Q: What is the target, and what is its binding site like?

A: It is a putative sterol carrier protein from Flammeovirgaceae, or possibly one domain of it. The site lies mostly on helices, with a few loop residues. All structures and binding effects here are computed, with no experimental measurements behind them.

Q: The target sequence is: MENVTVEEIMKSYQVRFLKDKAEGKTLCIQFDISGEGGKAFTLQIQNGTLETIEGLEGNADCVMSATAENYIQLETGVLNPVTAMFTGKVKASNMLKVTEFTSLFRGFVSVKNEGLI

The starting binder, a nanobody, is: QVQLQESGGGLVQAGGSLRLSCAASGNTSNIYVMGWYRQAPGKEREFVASINRYGEIEYADSVKGRFTISRDNAKNTVYLQMNSLKPEDTAVYYCAVVRLLRGSLYVVSFYWGQGTQVTVSS

In silico complex, binder last:
């Protein structure tokens, strides 16, 4: 999967969001994506709605940190999440919240293969 | 539910070698990755090396070319061959294991050993 950017992945979360599973949930995840092509952004989930905010905003339930290269590799399936966490290539401040987050979204590769992004 | 038994630590002169072992026992089903971290006094625990169930290997840059990780799947045992040891390799070395729960890369249990001291004298 070539030419994927952090911005493309960030915008994809709106398409990937599982609104029905997010009913009654509140979750704030900050993404501190560093390096060339990196971007800081926040996903705020509130009772079945998703807002994407530029920057590290609000009181995060979890902060995800990675270089742009590692983040893109994670989201495109080149780097699996266990290897990413075990080696420190992707860091998360609260793994329980990572698990909750992943349950509320479809995978990037899945929606891209379906032509939805 | 997983017990980790480390061995092979000790005192060695700079330029020397040590071989660490870590055997996993108990509920060893669905072990995905095994590896090593280390922690020197006053420093954060840092990644050293890992090997996953498919044989894919990762090393920290600081040990690449000097350390070799290997695994005996039948024994659920991971080994770290440490060559060309330097005083800066002095640390407590921890075995670490990740099990997948329900077959998912997103639902995991992380287990740590008690650590084994490696001391490299100049």
């Amino acid at each position: 999967m070539e030419n994927v950017t952090v911005e493309e992945i960030m915008k994809s979360y709106q398409v990937r969001f599982l609104k029905d599973k997010a009913e009654g949930k509140t979750l704030c995840i900050q993404f501190d994506i560093s390096g060339e092509g990196g971007k800081a952004f926040t996903l705020q989930i509130q009772n079945g709605t998703l807002e994407t905010i530029e920057g590290l905003e609000g009181n995060a339930d979890c902060v995800m940190s990675a270089t742009a290269e590692n983040y893109i590799q994670l989201e495109t399936g080149v780097l699996n999440p266990v290897t990413a966490m075990f080696t420190g290539k992707v860091k998360a401040s609260n793994m329980l919240k990572v698990t909750e987050f992943t349950s509320l979204f479809r995978g990037f590769v899945s929606v891209k293969n379906e032509g939805l992004i | 539910q997983v017990q980790l038994q480390e061995s092979g630590g000790g005192l060695v002169q700079a330029g020397g070698s040590l071989r660490l072992s870590c055997a996993a026992s108990g509920n060893t089903s669905n072990i995905y990755v095994m590896g090593w971290y280390r922690q020197a006094p006053g420093k954060e625990r840092e990644f050293v090396a890992s090997i996953n169930r498919y044989g894919e290997i990762e090393y920290a840059d600081s040990v690449k070319g000097r350390f070799t990780i290997s695994r005996d799947n039948a024994k659920n045992t991971v080994y770290l061959q440490m060559n060309s040891l330097k005083p800066e390799d002095t640390a407590v070395y921890y075995c670490a294991v990740v099990r997948l729960l329900r077959g998912s890369l997103y639902v995991v249990s992380f287990y740590w050993g008690q650590g084994t001291q490696v001391t490299v004298s100049s």

Numbering runs sequentially along each chain, without an antibody scheme. Is the binder swap G35N harmful or helpful to the complex?

A: Harmful, by prediction. It gives a CDR1 glycine a polar side chain. Neither this variant nor the starting nanobody can be placed reliably on the target, so no contact explains the difference.

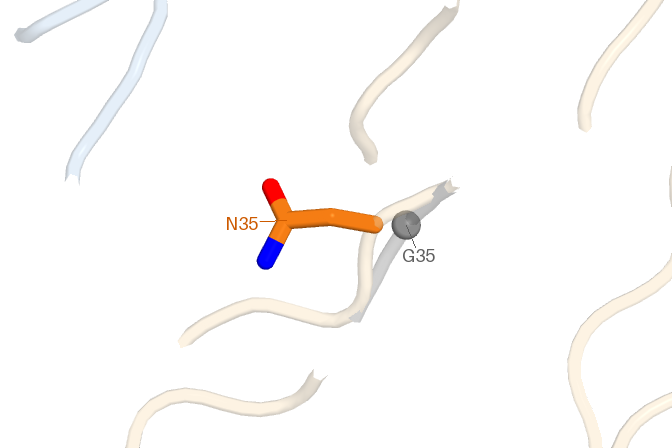
G35N is shown with the old binder laid onto the new pose, the old side chain gray and the new one orange; target residues, blue in close-ups, are too distant to appear. Each close-up shows one of several predicted models, with close polar atoms joined by dashes; the text follows the consensus of the predictions, so the two can differ.

Q: What would you expect Y32G+V33T+L100P to do to binding strength?

A: Probably weaken it. CDR1 loses an aromatic ring and trades valine for the more polar threonine, while proline restricts the CDR3 backbone. With no dependable pose, the cause stays open.

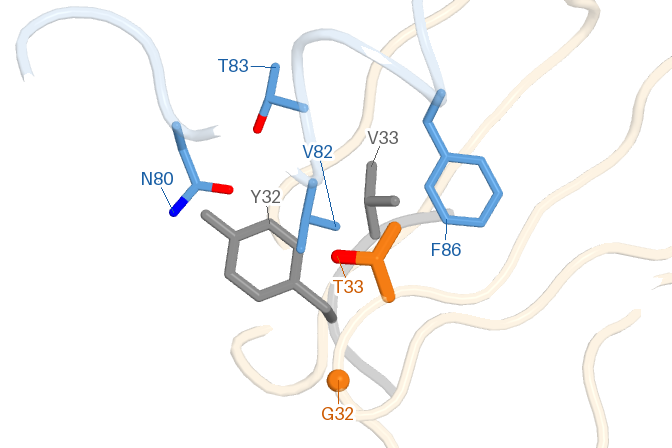
V33T and Y32G are shown with target Asn80, Val82, Thr83 and Phe86.

Q: Does G35A+Y106R+V108Y make this a weaker binder?

A: Yes, it is predicted to be weaker. CDR1 gains a methyl group, and CDR3 takes a positive charge at 106 and a ring at 108. How any of them meets the target is uncertain.

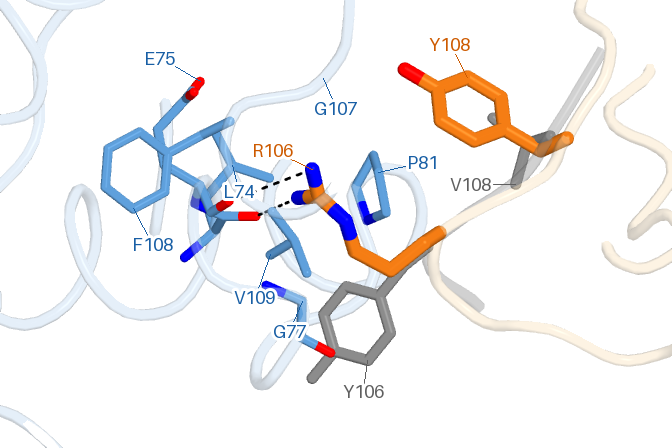
Y106R and V108Y appear with target Leu74, Glu75, Pro81 and Phe108, the old binder laid onto the new pose.

Q: Does Y32I+E58R+V108W help or harm the complex?

A: It is modelled as harmful. The swaps replace a CDR1 ring with a branched chain, reverse a CDR2 charge and add bulk to CDR3. No trustworthy interface emerges to tell their effects apart.

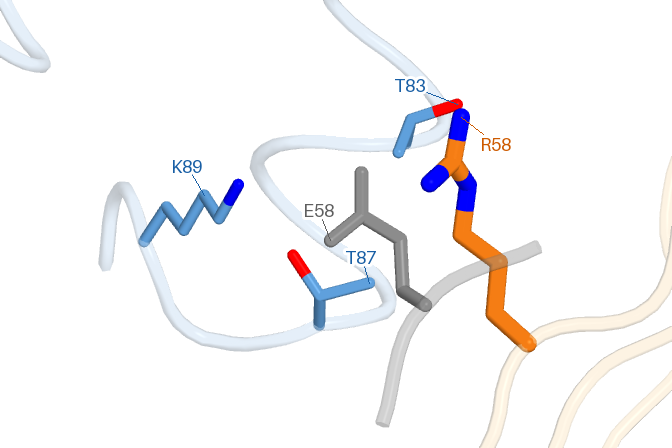
E58R is shown with target Thr83, Thr87 and Lys89.

Q: What should G35M+Y106L+F110V do to binding, if anything?

A: The prediction is weaker binding. A long methionine enters CDR1, and two CDR3 aromatics become smaller aliphatic residues. The nanobody's placement remains unsettled.

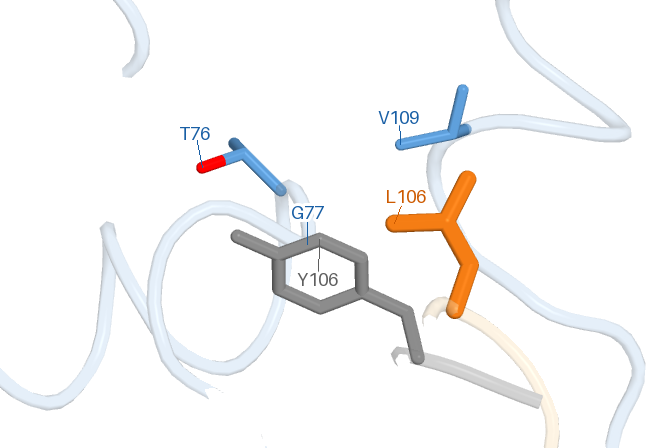
Y106L appears with target Thr76, Gly77 and Val109, the old binder overlaid on the new pose.

Q: Is the binder weaker with N52G+L100Y+L105R?

A: Yes, in the predictions. CDR2 loses an amide side chain, and two CDR3 leucines give way to tyrosine and charged arginine. There are no reliable contacts to account for it.

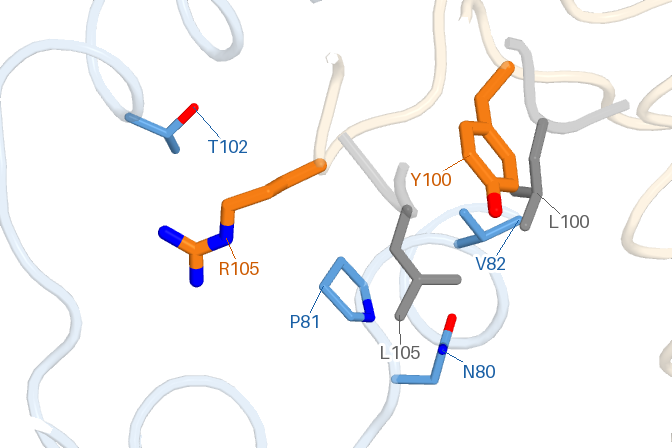
L105R and L100Y are shown with target Asn80, Pro81, Val82 and Thr102.

Q: Is V33L+L100F harmful or helpful?

A: Harmful, as computed. Both swaps enlarge hydrophobic side chains, in CDR1 and CDR3 respectively, yet the added nonpolar surface brings no well-defined pose.

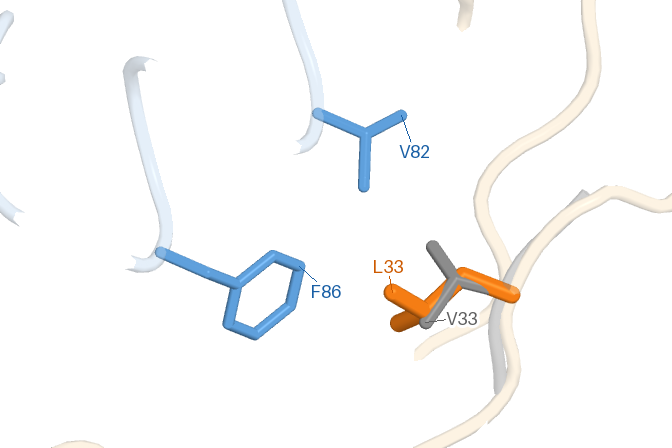
V33L appears with target Val82 and Phe86, the old binder superimposed on the new pose.

Q: What effect on binding would you expect from A96Q?

A: It is expected to weaken it. A small alanine at the base of CDR3 becomes a longer, polar glutamine. The position may suit something small or nonpolar, but neither version docks clearly enough to show why.

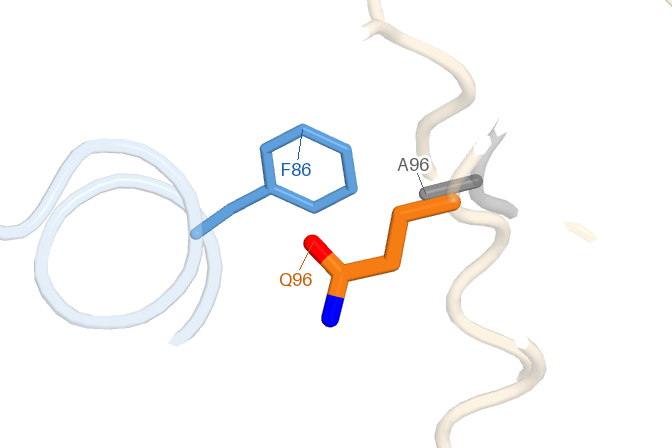
A96Q is shown with target Phe86.

Q: Does Y32K weaken the binder?

A: Yes, predicted binding falls. This lone CDR1 swap suggests that tyrosine suits the position better than flexible, positively charged lysine, although the contacts are undetermined for both.

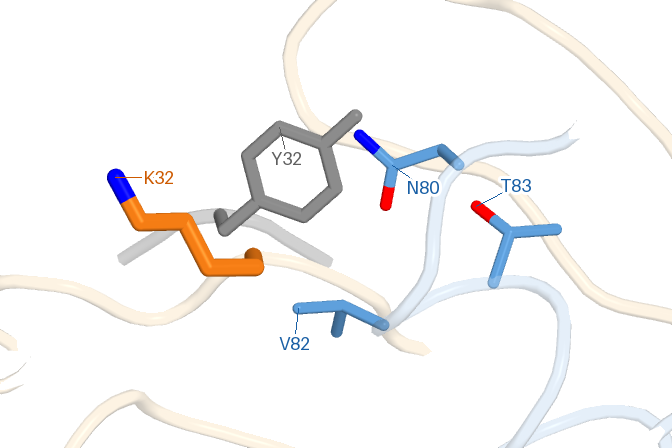
Y32K is shown with target Asn80, Val82 and Thr83.

Q: Is F110Y harmful or helpful to the complex?

A: Neither; it is predicted to be roughly neutral. The swap adds a hydroxyl to a CDR3 ring whose placement is uncertain beforehand. Tyr110 only grazes target Met85 and Phe86, and the starting sequence remains the working design.

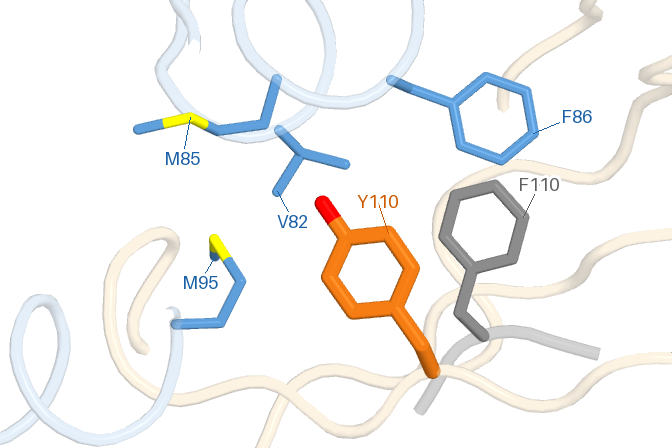
F110Y is shown with target Val82, Met85, Phe86 and Met95.

Q: How would V33F+G35Y+L105S affect binding strength?

A: It should weaken it, by prediction. CDR1 gains two bulky rings, while a CDR3 leucine becomes a small, polar serine. No credible pose is available to explain the loss.

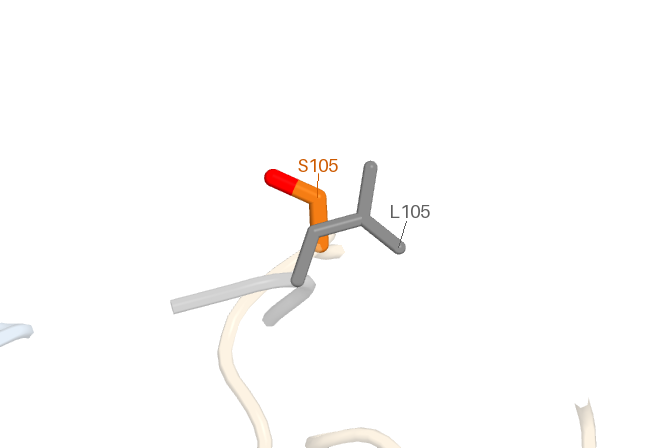
L105S appears with the old binder laid onto the new pose and no target residue near enough to draw.

Q: Does S50R+Y106F+V107P give a weaker binder?

A: Yes, as modelled. It puts a large, charged residue in CDR2, removes a CDR3 hydroxyl and constrains the neighboring backbone. The binding geometry is unresolved, so no swap can be singled out.

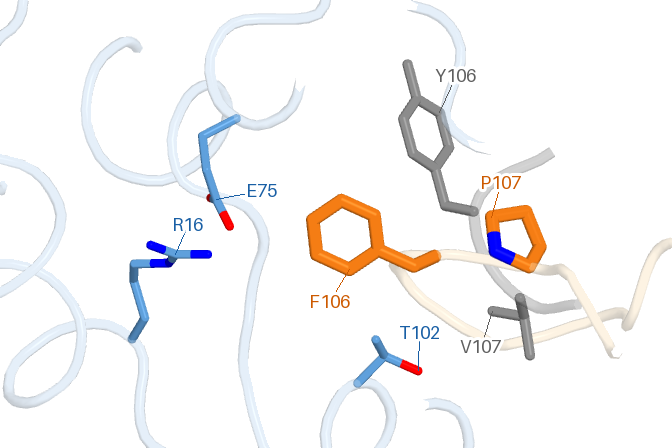
Y106F and V107P appear with target Arg16, Glu75 and Thr102, the old binder overlaid on the new pose.

Q: Does V108F+S109K harm or help the complex?

A: It is predicted to help, and this variant becomes the working design. The nanobody now has a defined pose, with Phe108 in CDR3 resting against target Pro81, Val82, Met85 and Met95. Lys109 makes no consistent contact with the target.

A phenyl ring plausibly covers that nonpolar patch better than valine can, though the paired swaps prevent giving it sole credit. The earlier variants with tyrosine or tryptophan at 108 carry other swaps too, so they do not rule out those rings.

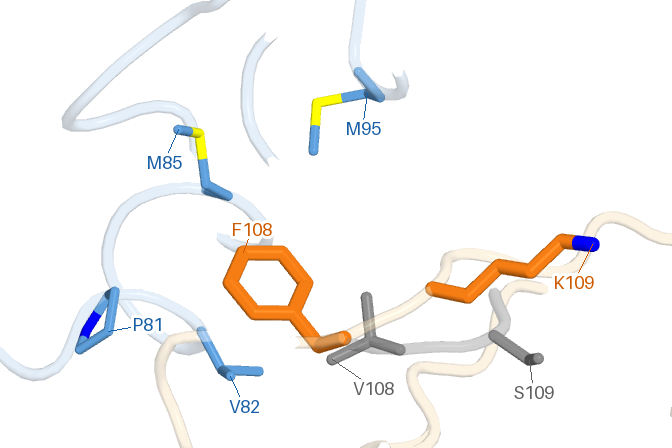
V108F and S109K are shown with target Pro81, Val82, Met85 and Met95.

Q: What would you expect Y32H+S50A+L105I to do to this working design?

A: Weaken its predicted binding. Before the swaps, binder Tyr32 hydrogen-bonds to target Asn80 and lies against Val82. Binder Ser50 meets target Phe86, and binder Leu105 covers target Pro81 and Val82. Afterward the pose is uncertain again. Disturbing several contact points together may be the cause, and the swaps are dropped.

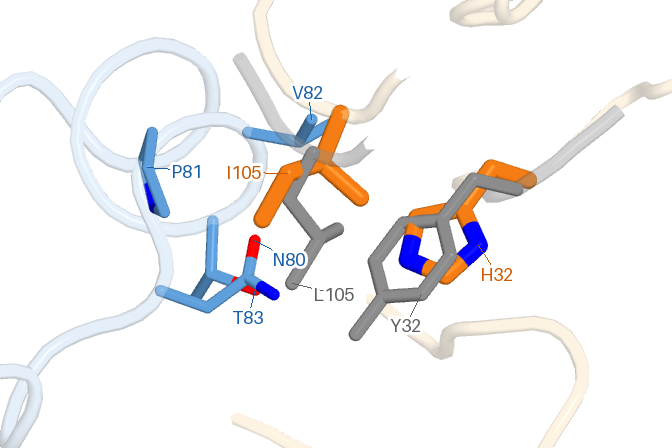
L105I and Y32H are shown with target Asn80, Pro81, Val82 and Thr83.

Q: Does Y32F+F110Y make it a weaker binder?

A: Yes, it is computed to be weaker, and it loses its defined pose. In the working design, Phe110 contacts target Met85, Phe86 and Met95, while Tyr32 hydrogen-bonds to target Asn80. Phenylalanine at 32 has no hydroxyl to offer that amide. Since F110Y alone is about neutral, suspicion falls on Y32F, but that neutral result comes from the starting sequence and may not transfer.

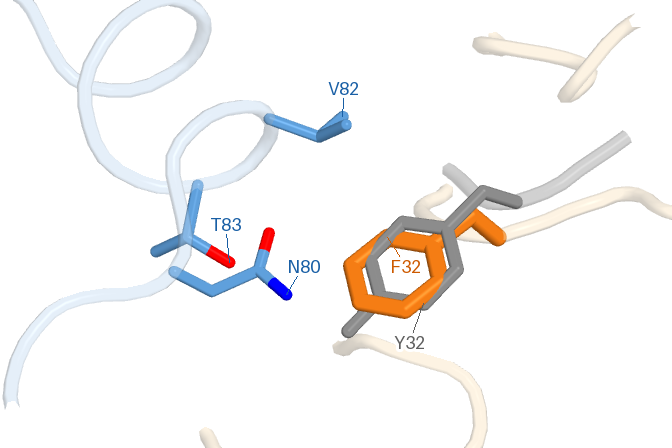
Y32F is shown with target Asn80, Val82 and Thr83.

Q: Is R102S+L105P+V107D harmful or helpful?

A: Helpful, by prediction, and all three CDR3 swaps carry forward. Binder Val107 only brushes target Thr99, whereas Asp107 sits against it, perhaps a better match for that polar neighbor. Binder Pro105 keeps leucine's contact with target Pro81 but gives up Val82. Neither arginine nor serine at binder position 102 steadily touches the target. Proline may steady the loop, and the lower net charge may matter, but these effects cannot be separated.

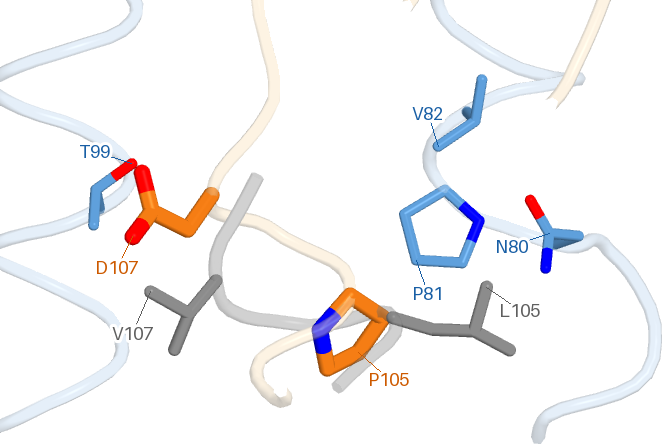
L105P and V107D are shown with target Asn80, Pro81, Val82 and Thr99.

Q: What should S104N do to binding strength, if anything?

A: It is expected to strengthen it, and it joins the working design. Ser104 in CDR3 scarcely reaches target Thr102, while Asn104 forms a hydrogen bond with it. The longer amide probably spans a gap that serine cannot. Nearby, binder Tyr106 gains contact with target Leu74, and binder Pro105 loses contact with target Pro81.

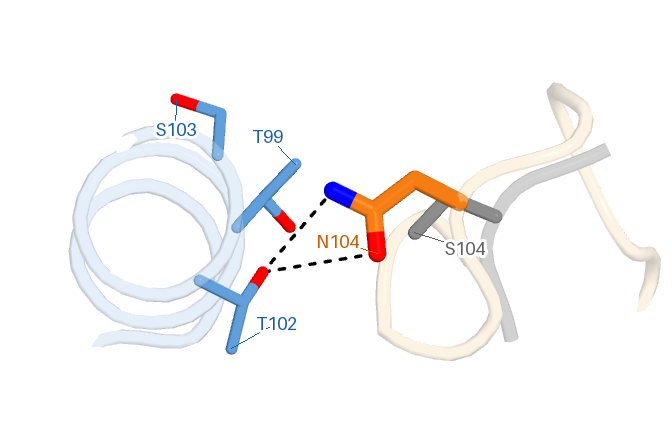
S104N is shown with target Thr99, Thr102 and Ser103.

Q: Does E58D+V98A+F110T make the binder weaker?

A: No, it is predicted to be stronger, and the swaps are kept. In CDR2, the shorter Asp58 preserves glutamate's salt bridge to target Lys89 and its contact with Thr87. In CDR3, Ala98 still meets target Phe86 but lacks valine's contact with Val82. Binder Thr110 only skims target Phe86, where phenylalanine lies against both that residue and Met85.

Elsewhere, binder Pro105 regains target Pro81 and binder Tyr106 picks up target Met85. Packing is lost between binder Tyr37 and target Phe86, and between binder Phe108 and target Pro81. Smaller side chains may let the surfaces settle differently, but the contacts alone do not explain the gain.

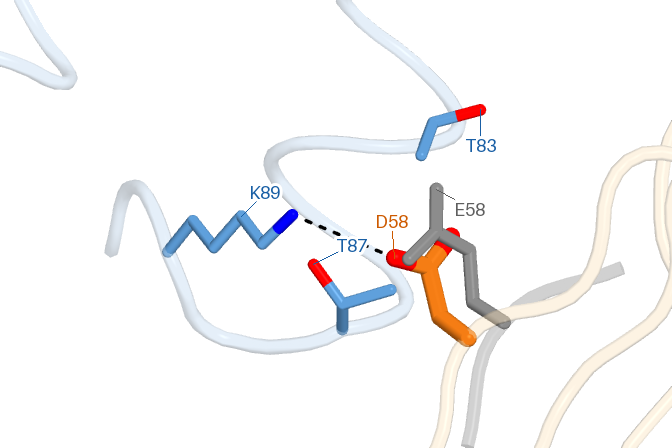
E58D is shown with target Thr83, Thr87 and Lys89.

Q: Which design is best overall?

A: The one carrying E58D+V98A+R102S+S104N+L105P+V107D+V108F+S109K+F110T. It is predicted to be far better than the start, with a confidently modelled interface.

Its sequence is: QVQLQESGGGLVQAGGSLRLSCAASGNTSNIYVMGWYRQAPGKEREFVASINRYGEIDYADSVKGRFTISRDNAKNTVYLQMNSLKPEDTAVYYCAVARLLSGNPYDFKTYWGQGTQVTVSS

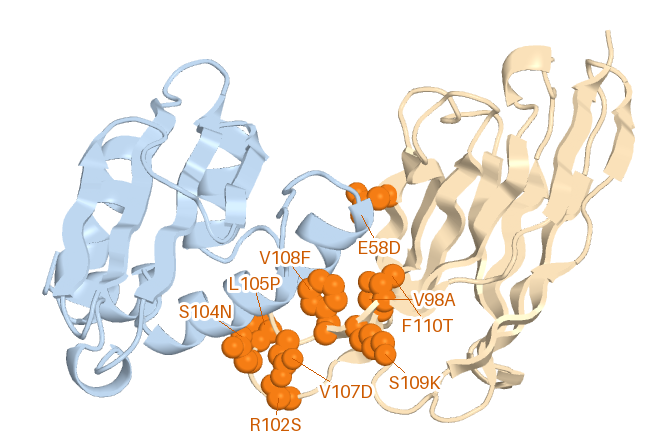
The whole final complex is shown with the target pale blue, the binder pale orange and the side chains that differ from the start as orange spheres.

Q: What does this target want from a binder?

A: The predictions favor a snug socket around target Phe86, lined by binder Val33, Phe47, Ser50, Ala96 and Ala98, with binder Tyr37 hydrogen-bonding to its backbone. Small side chains at 50, 96 and 98 appear to leave room for the ring, which in hindsight could explain the A96Q result.

They also favor CDR3 aromatics over the neighboring, largely nonpolar surface. Binder Phe108 covers target Val82, Met85 and Met95. Binder Tyr106 lies against target Leu74, Pro81, Met85, Val98 and Thr102, and makes a backbone hydrogen bond to Thr99.

Polar partners complete the modelled interface: binder Tyr32 for target Asn80, an amide at binder 104 for target Thr102, and an acid at binder 58 for target Lys89.

The predictions discourage replacing binder Tyr32 or Gly35, or putting a long polar residue at 96. Every variant altering binder Leu100 also fares worse, though always alongside other swaps. A large ring at binder position 110 appears dispensable in the final setting.